# Fitting an antibody to acylphosphatase

This site on acylphosphatase posed a mixed chemical problem. Loops bearing nonpolar side chains lay beside a helix carrying both positive and negative charges. A binder had to cover the nonpolar surface while compensating for the water it stripped from nearby polar groups.

Target sequence: MIRRRVVVSGDVQGVFFRDTCRRTAEKHGVAGWVRNLPDGAVEAVFEGEPERVQQLVDWAGEGPPMATVNTVSVHEEEPEGTRGFEIRPSPGGF

Starting antibody Fv: VH: QVQLVQSGAEVKKPGASVKVSCKASGYTFIKFAIHWVRQAPGQGLEWMGRILPYSGITKYAPRLQDRVTMTRDTSTSTVYMELSSLRSEDTAVYYCARDDEDHDSIAYWGQGTTVTVSS VL: DVVMTQSPLSLPVTLGQPASISCKSSQSLALSPNFHALNWFQQRPGQSPRRLIYEASNRSSGVPDRFSGSGSGTDFTLKISRVEAEDVGVYYCMQMYQDPPTFGQGTRLEIK

Predicted complex (target, then binder):
């Protein structure tokens, strides 16, 4: 069990990134969440088996076809026992 | 209730520019992308571009990217589309439209703004 | 660009009878096996477009259940089980799989 937080920059909002991320995570049995950030980035957390989490991180570097991904930053975190995968609201009520 | 209210009809000469406004209400303006789509008389729909109102980040259709500029004013919850170097082919109804909350798909449309380009 | 081809372009229908509109894309619109970036819009005479169907098969809120969408990959269908007078207008499919988003040419539905 590992947990990774990613922040994806580029033309990544309004392109099905969050919905495709959720469906991809569910397909691979990866828990966590994804949300839009106010600055135009997408933030996600992936928790699960190391190989499966890496598949989601790799996918996030490509995104759906309409996306243009410029950067992916990855941070390791302690697993929290997260279950399921959800799309979360943007922070600060934005 | 989501509303997108556009500015009134415009008549322009070839070579001029036009700037159409789209005022949003009934939702949190900065949370949702706004698209612009146009429709020439008797013709189908053409996507022009989108803007993310919080950041101001834009994406334009390649055919129009050298002539179109989209901006916003978050204090008035208004998006603008400006098309320069107008030609007769730019005669159309111009729509602003908003994405859905949980799906990145166009869900809500403004009433349309007729732009006529004639000599 | 992804080319969206609708057929028929003109669809005269008797009131109360079914209608079916085809939309074909030049490439697959599958974001995943059961998730397609294909929308259907209705434009009544003199009105703005209205979304009927999103993700190929999901009805938008407030859309009557006589409208249904189906299909996958490159082939999609909008069906109206019983056409009513208020259904007169032009129907567009739209892909949002790849930039730029593109529309079909439209299908004009008329009561004959």
């Amino acid at each position: 069990m590992i947990r990774r937080r990613v922040v994806v920059s580029g033309d990544v909002q309004g392109v099905f990134f969050r919905d495709t991320c959720r469906r991809t995570a569910e397909k691979h049995g990866v828990a966590g969440w994804v949300r839009n950030l106010p600055d135009g980035a997408v933030e996600a957390v992936f928790e699960g088996e190391p190989e499966r989490v890496q598949q989601l991180v790799d996918w996030a570097g490509e995104g759906p076809p309409m996306a243009t991904v410029n950067t992916v930053s990855v941070h390791e975190e302690e697993p929290e026992g997260t279950r399921g995968f959800e799309i979360r609201p943007s922070p600060g009520g934005f | 209730q989501v509303q997108l209210v556009q500015s009134g009809a415009e008549v322009k000469k070839p070579g001029a520019s036009v700037k159409v406004s789209c005022k949003a209400s009934g939702y949190t303006f900065i949370k949702f992308a706004i698209h612009w789509v146009r429709q020439a008389p008797g013709q189908g729909l053409e996507w022009m571009g989108r803007i993310l109102p919080y950041s101001g980040i834009t994406k334009y259709a390649p055919r129009l990217q050298d002539r179109v500029t989209m901006t916003r004013d978050t204090s008035t919850s208004t998006v603008y589309m400006e098309l320069s170097s107008l030609r007769s082919e730019d005669t159309a109804v111009y729509y602003c439209a908003r994405d859905d909350e949980d799906h990145d798909s166009i869900a809500y449309w403004g009433q349309g703004t007729t732009v006529t380009v004639s000599s | 660009d992804v080319v969206m081809t609708q057929s028929p372009l003109s669809l005269p229908v008797t009131l109360g009878q079914p209608a079916s509109i085809s939309c074909k894309s030049s490439q697959s619109l599958a974001l995943s096996p059961n998730f397609h970036a294909l929308n259907w819009f209705q434009q009544r005479p003199g009105q703005s477009p209205r979304r009927l169907i999103y993700e190929a098969s999901n009805r938008s809120s407030g859309v009557p259940d006589r409208f249904s969408g189906s299909g996958s990959g490159t082939d999609f269908t909008l069906k109206i089980s019983r056409v009513e007078a208020e259904d007169v207008g032009v129907y567009y499919c739209m892909q949002m799989y790849q930039d730029p988003p593109t529309f079909g040419q439209g299908t004009r539905l008329e009561i004959k």

H: and L: mark the antibody's heavy and light chains, residues without a prefix belong to the target, and numbering runs sequentially along each chain. All structures and effects on binding were computed rather than measured.

## H:Tyr54Arg, H:His103Tyr and L:Pro101Ala

These swaps altered CDR-H2, CDR-H3 and CDR-L3, three of the antigen-binding loops. The starting antibody could not be placed reliably on the target, so the old residues' contacts were unknown. The design ranked lower than the start. Its placement was also uncertain, leaving no structural explanation.

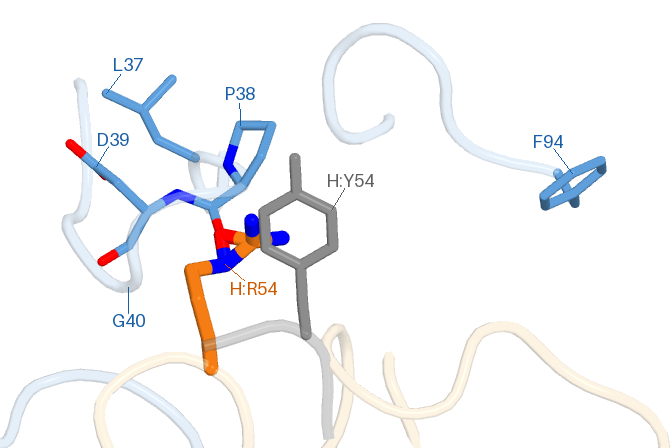
H:Tyr54Arg is shown with Pro38, Asp39 and Phe94, the old side chain in gray, the new in orange and target residues in blue. Dashes in these pictures mark polar contacts in a single prediction; the text goes by what most predictions agree on, which may be fewer bonds.

## H:Arg50Tyr, H:Lys59Tyr and H:Asp104Val

Three charged residues of the starting antibody, again without known partners, gave way to uncharged ones. Predicted binding was reduced. No dependable arrangement emerged to show why, and the start was retained.

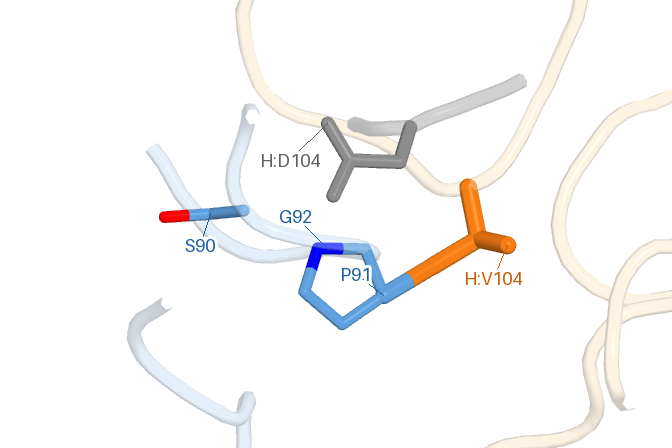
H:Asp104Val is shown with Ser90, Pro91 and Gly92, the old binder overlaid on the new pose.

## H:Ala33Asn and H:Glu101Val

This pair added an amide to CDR-H1 and removed a charge from CDR-H3, at positions whose contacts were undefined. Predicted binding was improved, making this the best design so far.

The complex was now well defined. H:Asn33 hydrogen-bonded to the backbone of Gln13, while H:Val101 only grazed Arg18. The amide may have helped locate the target loop, although neither swap was tested alone.

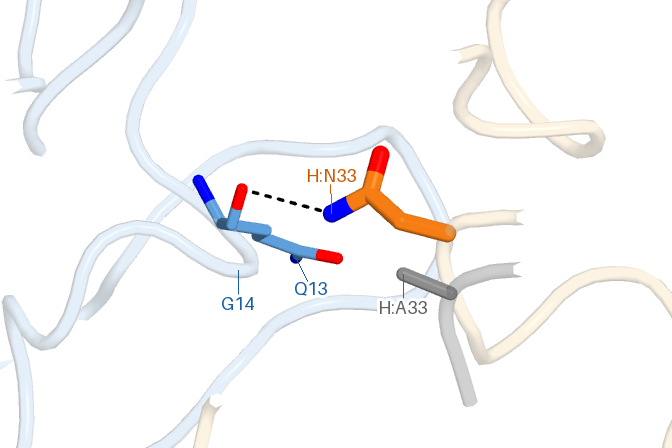
H:Ala33Asn is shown with Gln13 and Gly14.

## H:Lys31Leu, L:Leu31Tyr and L:Pro101Met

H:Lys31 lay against Phe94 and hydrogen-bonded to its backbone, L:Leu31 in CDR-L1 covered Phe16 and Pro65, and L:Pro101 brushed Met66. Replacing them was predicted to be strongly deleterious. The antibody's position became uncertain again, perhaps through loss of the hydrogen bond or crowding by tyrosine.

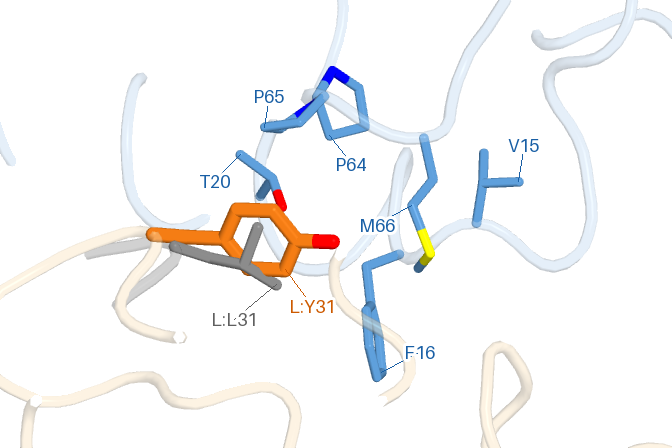
L:Leu31Tyr is shown with Phe16, Pro64 and Pro65.

## H:Asp104Glu, L:Tyr97Asn and L:Asp99Gly

H:Asp104 nestled against Gly14 and Phe16, hydrogen-bonded to the backbones of Val15 and Phe16, and formed a salt bridge with Arg18. In CDR-L3, L:Tyr97 rested on Pro65, and L:Asp99 lay against Met66 near the like-charged Asp11.

The design ranked far lower and could not be placed reliably. Shrinking both light-chain residues may have removed needed packing around Pro65 and Met66.

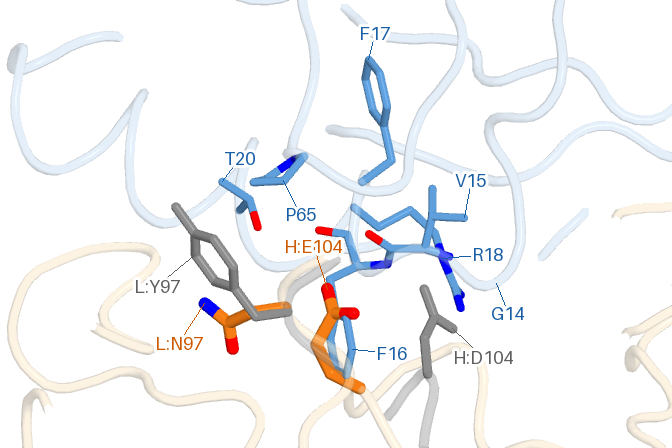
H:Asp104Glu and L:Tyr97Asn are overlaid on the earlier pose with Phe16, Arg18 and Pro65.

## H:Asp104Glu and L:Ser32Val

The acid that held the Val15 and Phe16 backbones was lengthened again, this time alongside a swap of L:Ser32, which lay against Arg23. Predicted binding was improved, and both swaps were carried forward.

The antibody shifted. H:Glu104 contacted Phe16 near the like-charged Asp19, without aspartate's polar bonds, and L:Val32 skimmed Arg23 and Thr24. H:Asn33 switched its hydrogen bond to the Gly14 backbone, H:Tyr54 bonded to the Pro38 backbone, and L:Glu55 paired with Arg23. These gains may have outweighed the losses, which included the contacts of H:Arg50 and H:Ile57 with Asp11.

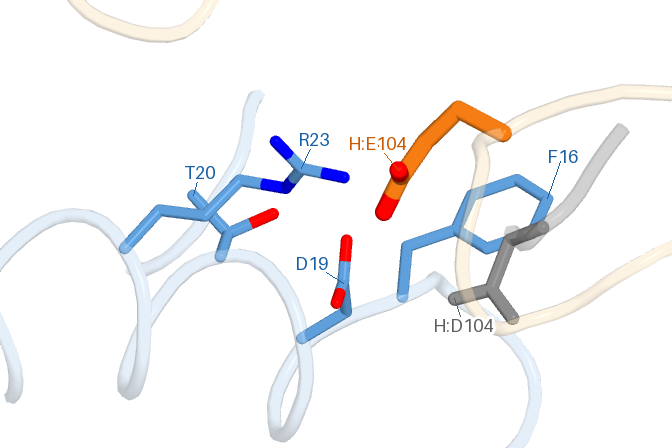
H:Asp104Glu is shown with Phe16, Asp19 and Arg23, the old binder overlaid on the new pose.

## H:Glu104Asp

A single swap shortened the acid beside Phe16 and Asp19. The design ranked lower, so glutamate stayed.

Aspartate recovered its backbone bonds and Arg18 salt bridge, and the Asp11 contacts returned. However, H:Asn33 moved back to Gln13, and H:Tyr54 lost its bond to Pro38. The fit of the whole interface apparently mattered more here than the richer contacts of one residue.

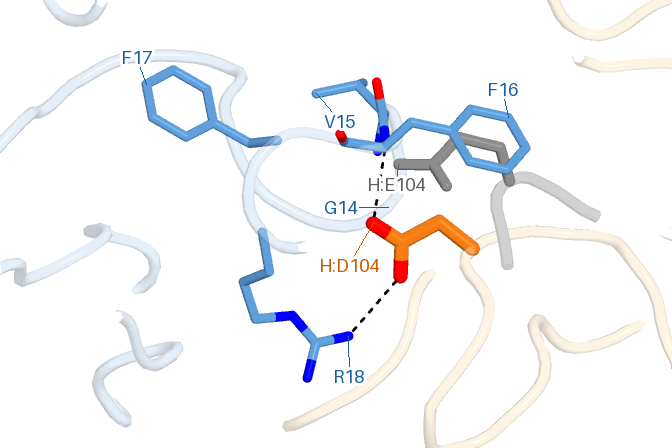
H:Glu104Asp is shown with Val15, Phe16 and Arg18, the old binder overlaid on the new pose.

## H:Tyr54Trp, L:Pro33Glu and L:Phe35Glu

Besides its hydrogen bond, H:Tyr54 made packing contacts with Gln13, Pro38 and Phe94. In CDR-L1, L:Pro33 met Lys27 and L:Phe35 met Arg23. Predicted binding was greatly reduced.

The new contacts did not explain this. Tryptophan hydrogen-bonded to Gln13 and spread over Leu37, Pro38, Ser90 and Phe94, while the new glutamates formed salt bridges with Lys27 and Arg23. Possibly those bridges failed to repay the cost of dehydrating their charges.

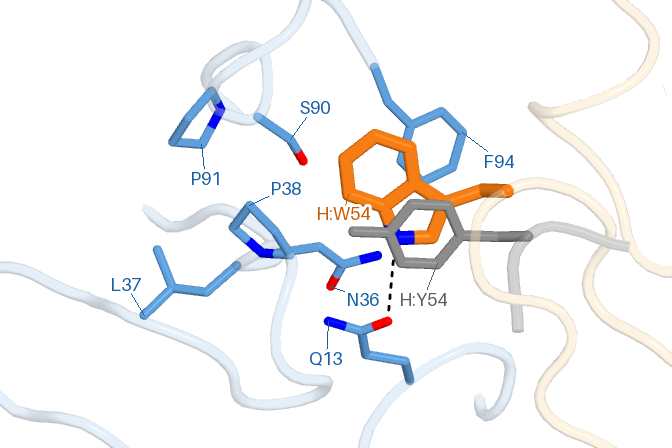
H:Tyr54Trp is shown with Gln13, Leu37, Pro38 and Phe94.

## H:Tyr54Leu, H:Glu104Asp and L:Ala37Pro

These swaps replaced the tyrosine on Pro38 and Phe94, the glutamate beside Phe16, and a CDR-L1 alanine with no lasting target contact. Together they were predicted to be beneficial, giving a new best design so far.

H:Leu54 still covered Pro38 and Phe94, and H:Asp104 regained its polar network. L:Pro37 and L:Leu31 closed against Phe16, and the L:Asn34 backbone bonded to Arg23. Because aspartate alone had ranked lower, the gain probably required at least one companion swap, perhaps through better enclosure of Phe16.

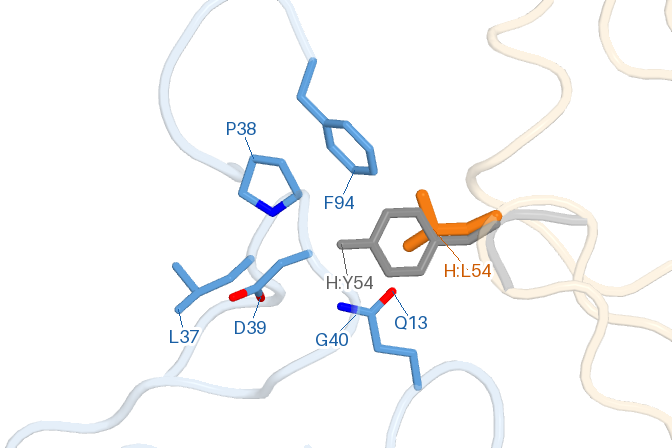
H:Tyr54Leu is shown with Pro38 and Phe94, the old binder overlaid on the new pose.

## L:Val32Tyr

L:Val32 sat against Arg23 on the target helix. With tyrosine there, the design ranked far lower.

The new side chain reached Thr20, Arg23 and Thr24 and hydrogen-bonded to Thr24. Meanwhile, Arg23 lost its bonds to L:Glu55 and L:Asn34, and H:Asn33 lost its bond to Gly14. The bulky ring probably displaced interactions worth more than those it added.

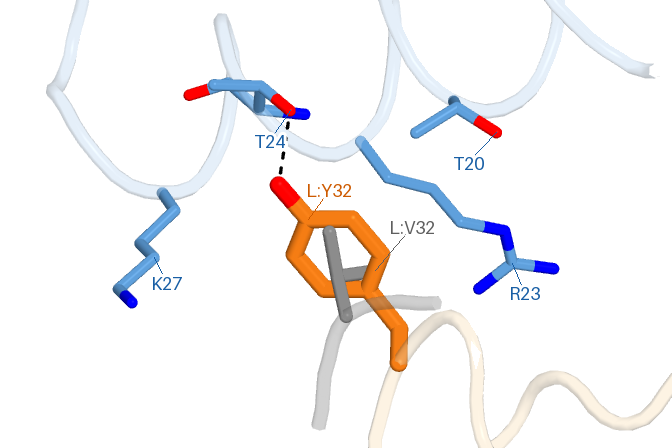
L:Val32Tyr is shown with Thr20, Arg23 and Thr24.

## H:Leu54Ile and L:Leu31Gly

H:Leu54 spanned Pro38 and Phe94, while L:Leu31 spanned Phe16 and Pro65. Swapping both sharply reduced predicted binding. Isoleucine kept Pro38 but traded Phe94 for Asp39, and glycine made no stable contact. Either loss of nonpolar packing could have been responsible.

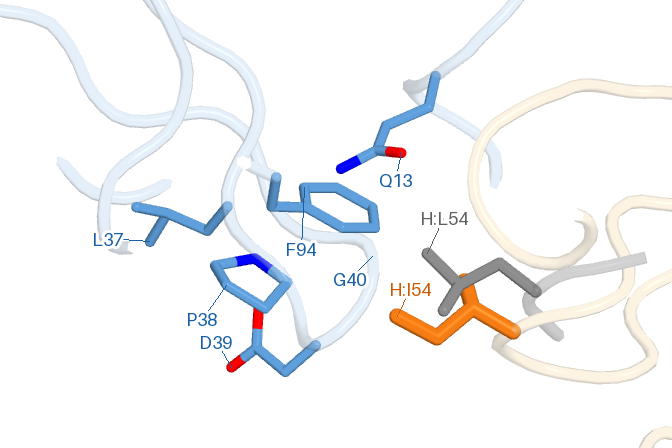
H:Leu54Ile is shown with Pro38, Asp39 and Phe94.

## H:Ile30Gly, H:Leu52Phe and L:Pro37Met

H:Ile30 leaned on Phe94, H:Leu52 just reached Gln13, and L:Pro37 adjoined Phe16. The combination was predicted to be highly deleterious.

Phenylalanine pressed against Gln13 and methionine retained Phe16, but glycine left Phe94. H:Leu54 also lost Pro38, and H:Asp104 lost its Val15 bond, suggesting a disturbance beyond the swapped positions.

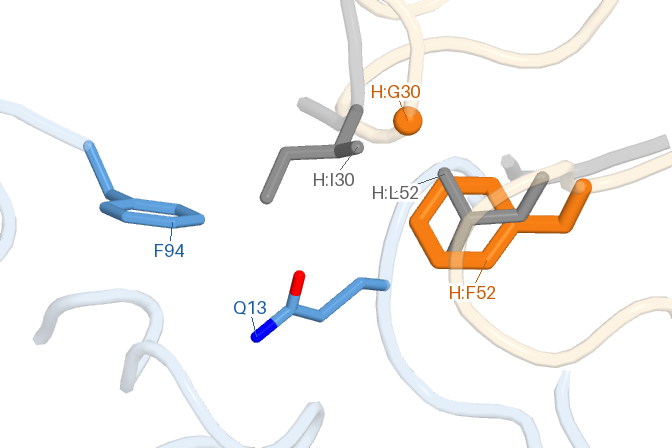
H:Leu52Phe and H:Ile30Gly are shown with Gln13 and Phe94.

## H:Leu52Ile and H:Asp99Ser

Both old residues made only glancing contacts, H:Leu52 with Gln13 and H:Asp99 in CDR-H3 with Gly14. This design ranked lower.

Isoleucine settled against Gln13, while serine had no consistent partner. The cost may have been indirect, since H:Asn33 and L:Asn34 lost their hydrogen bonds and H:Ile57 left Asp11.

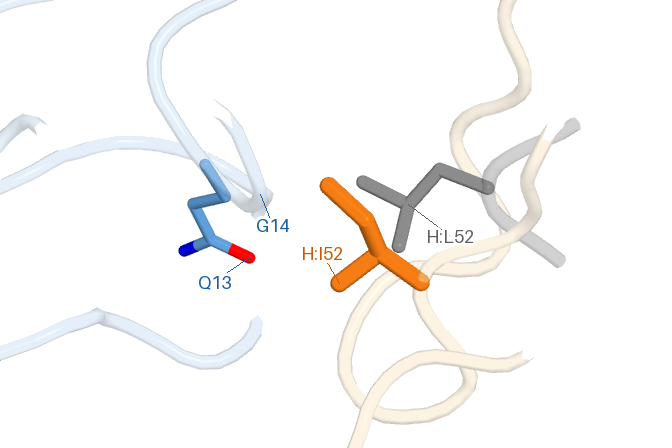
H:Leu52Ile is shown with Gln13 and Gly14.

## H:Arg50Ser, L:Leu31Tyr and L:Phe35Asp

H:Arg50 lightly touched Val15 and Met66, L:Leu31 covered Phe16 and Pro65, and L:Phe35 lay across Phe16, Asp19, Thr20 and Arg23. Predicted binding was much reduced, and the new contacts could not be assigned. Exchanging a broad ring for an acid near Asp19 was a plausible cause, although L:Leu31Tyr had also appeared in an earlier poorly defined complex.

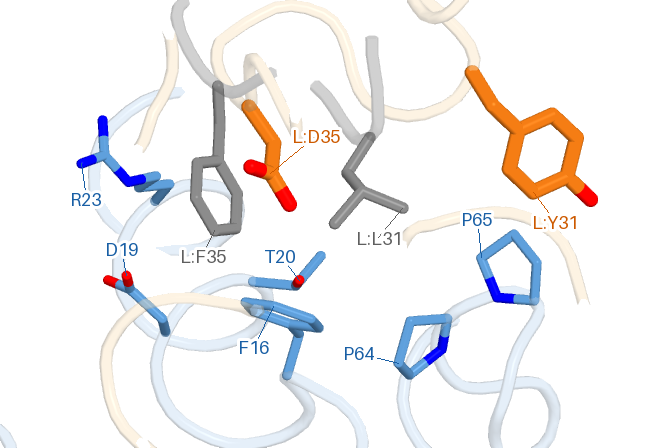
L:Leu31Tyr and L:Phe35Asp are overlaid on the earlier pose with Phe16, Asp19, Arg23 and Pro65.

## H:Leu52Tyr, H:His103Ala and L:Glu55Arg

H:Leu52 grazed Gln13 and H:His103 grazed Asp19. L:Glu55 in CDR-L2 paired with Arg23 while lying near Asp19. The resulting design ranked far lower.

Arginine reversed that arrangement, pairing with Asp19 while facing the like-charged Arg23. Tyrosine hydrogen-bonded to Gln13, alanine brushed Phe16, and H:Lys59 paired with Asp11. These contacts apparently did not offset the loss of Pro38 by H:Leu54, and of Gly14 and Val15 by H:Asp104.

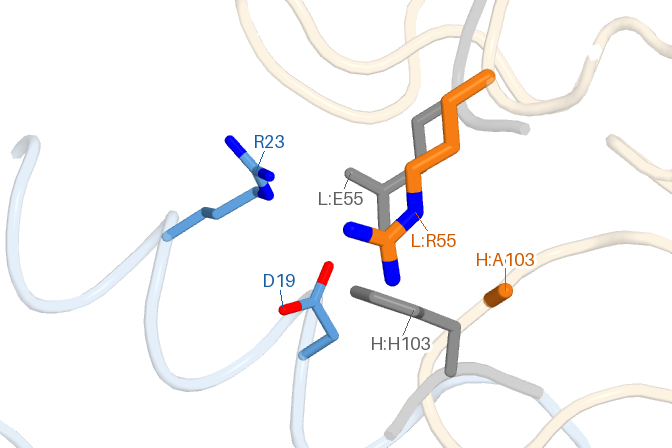
L:Glu55Arg and H:His103Ala are shown with Asp19 and Arg23.

## H:Asp99Ile

The acid at the edge of Gly14 was exchanged for a branched hydrocarbon. This swap was predicted to be beneficial and was kept.

Isoleucine also scarcely touched Gly14, and the L:Asn34 bond to Arg23 disappeared, so contacts did not explain the gain. A nonpolar residue may have better supported CDR-H3, which serine might not have done.

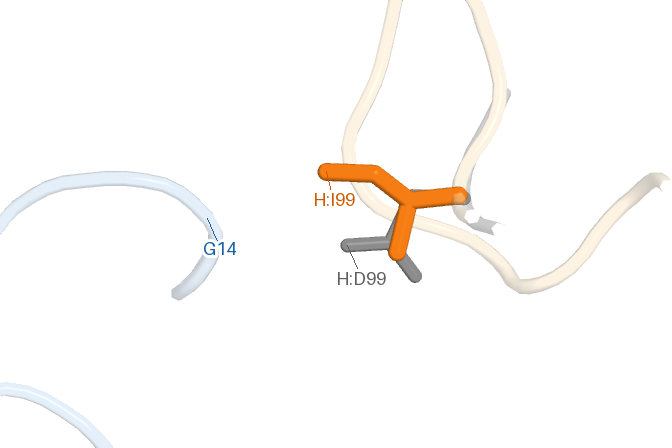
H:Asp99Ile is shown with Gly14.

## H:Asp104Phe

An aromatic ring replaced the carboxylate that engaged Arg18 and the backbones of Val15 and Phe16. Predicted binding was severely reduced.

Phenylalanine lay against Phe16 and Asp19 but could not supply those polar bonds. Although H:Ile99 gained contact with Phe16, L:Leu31 and L:Phe35 lost it, suggesting that the ring also disrupted neighboring packing.

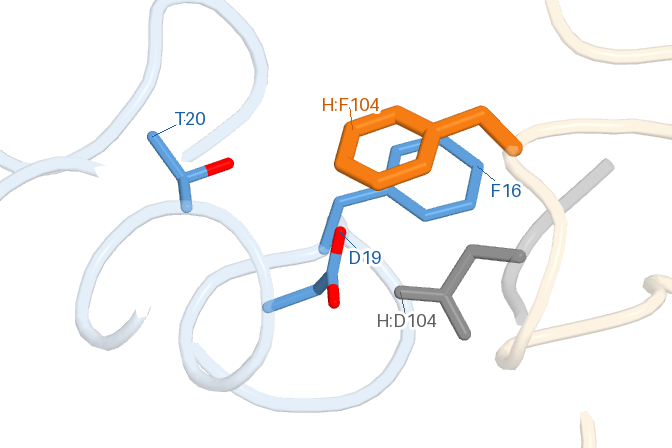
H:Asp104Phe is shown with Phe16, Asp19 and Thr20, the old binder overlaid on the new pose.

## The resulting antibody and the site's preferences

The best design overall carried H:Ala33Asn, H:Tyr54Leu, H:Asp99Ile, H:Glu101Val, L:Ser32Val and L:Ala37Pro. It ranked far higher than the start, and its interface was predicted with confidence.

Final Fv: VH: QVQLVQSGAEVKKPGASVKVSCKASGYTFIKFNIHWVRQAPGQGLEWMGRILPLSGITKYAPRLQDRVTMTRDTSTSTVYMELSSLRSEDTAVYYCARIDVDHDSIAYWGQGTTVTVSS VL: DVVMTQSPLSLPVTLGQPASISCKSSQSLALVPNFHPLNWFQQRPGQSPRRLIYEASNRSSGVPDRFSGSGSGTDFTLKISRVEAEDVGVYYCMQMYQDPPTFGQGTRLEIK

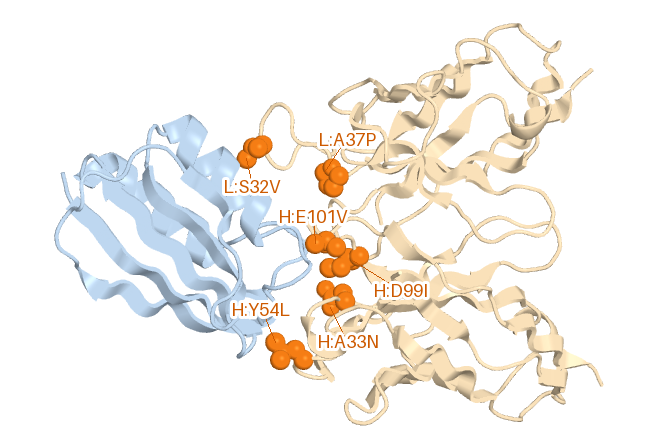
The final complex is shown with the target pale blue, the binder pale orange and side chains differing from the start as orange spheres.

The predictions favored nonpolar cover over two patches. L:Leu31, L:Phe35, L:Pro37 and L:Met96 surrounded Phe16, with L:Leu31 and L:Tyr97 on Pro65. H:Ile30, H:Lys31 and H:Leu54 gathered around Phe94, with the leucine also reaching Pro38.

They also favored well-placed polar groups: the H:Asn33 amide on the Gln13 backbone, H:Arg50 opposite Asp11, L:Glu55 opposite Arg23, and an acid at H:104. In the best design, H:Asp104 linked the loop backbone with Arg18, although glutamate had ranked higher in an earlier background. Nearby, H:99 did better as isoleucine than as aspartate.

The clearest swaps to avoid, each tested alone, were tyrosine at L:32 and phenylalanine at H:104. Combined swaps also argued against cutting packing residues down to glycine or putting an acid at L:35. Added hydrogen bonds and salt bridges did not ensure better predicted binding, particularly when established contacts were lost in exchange.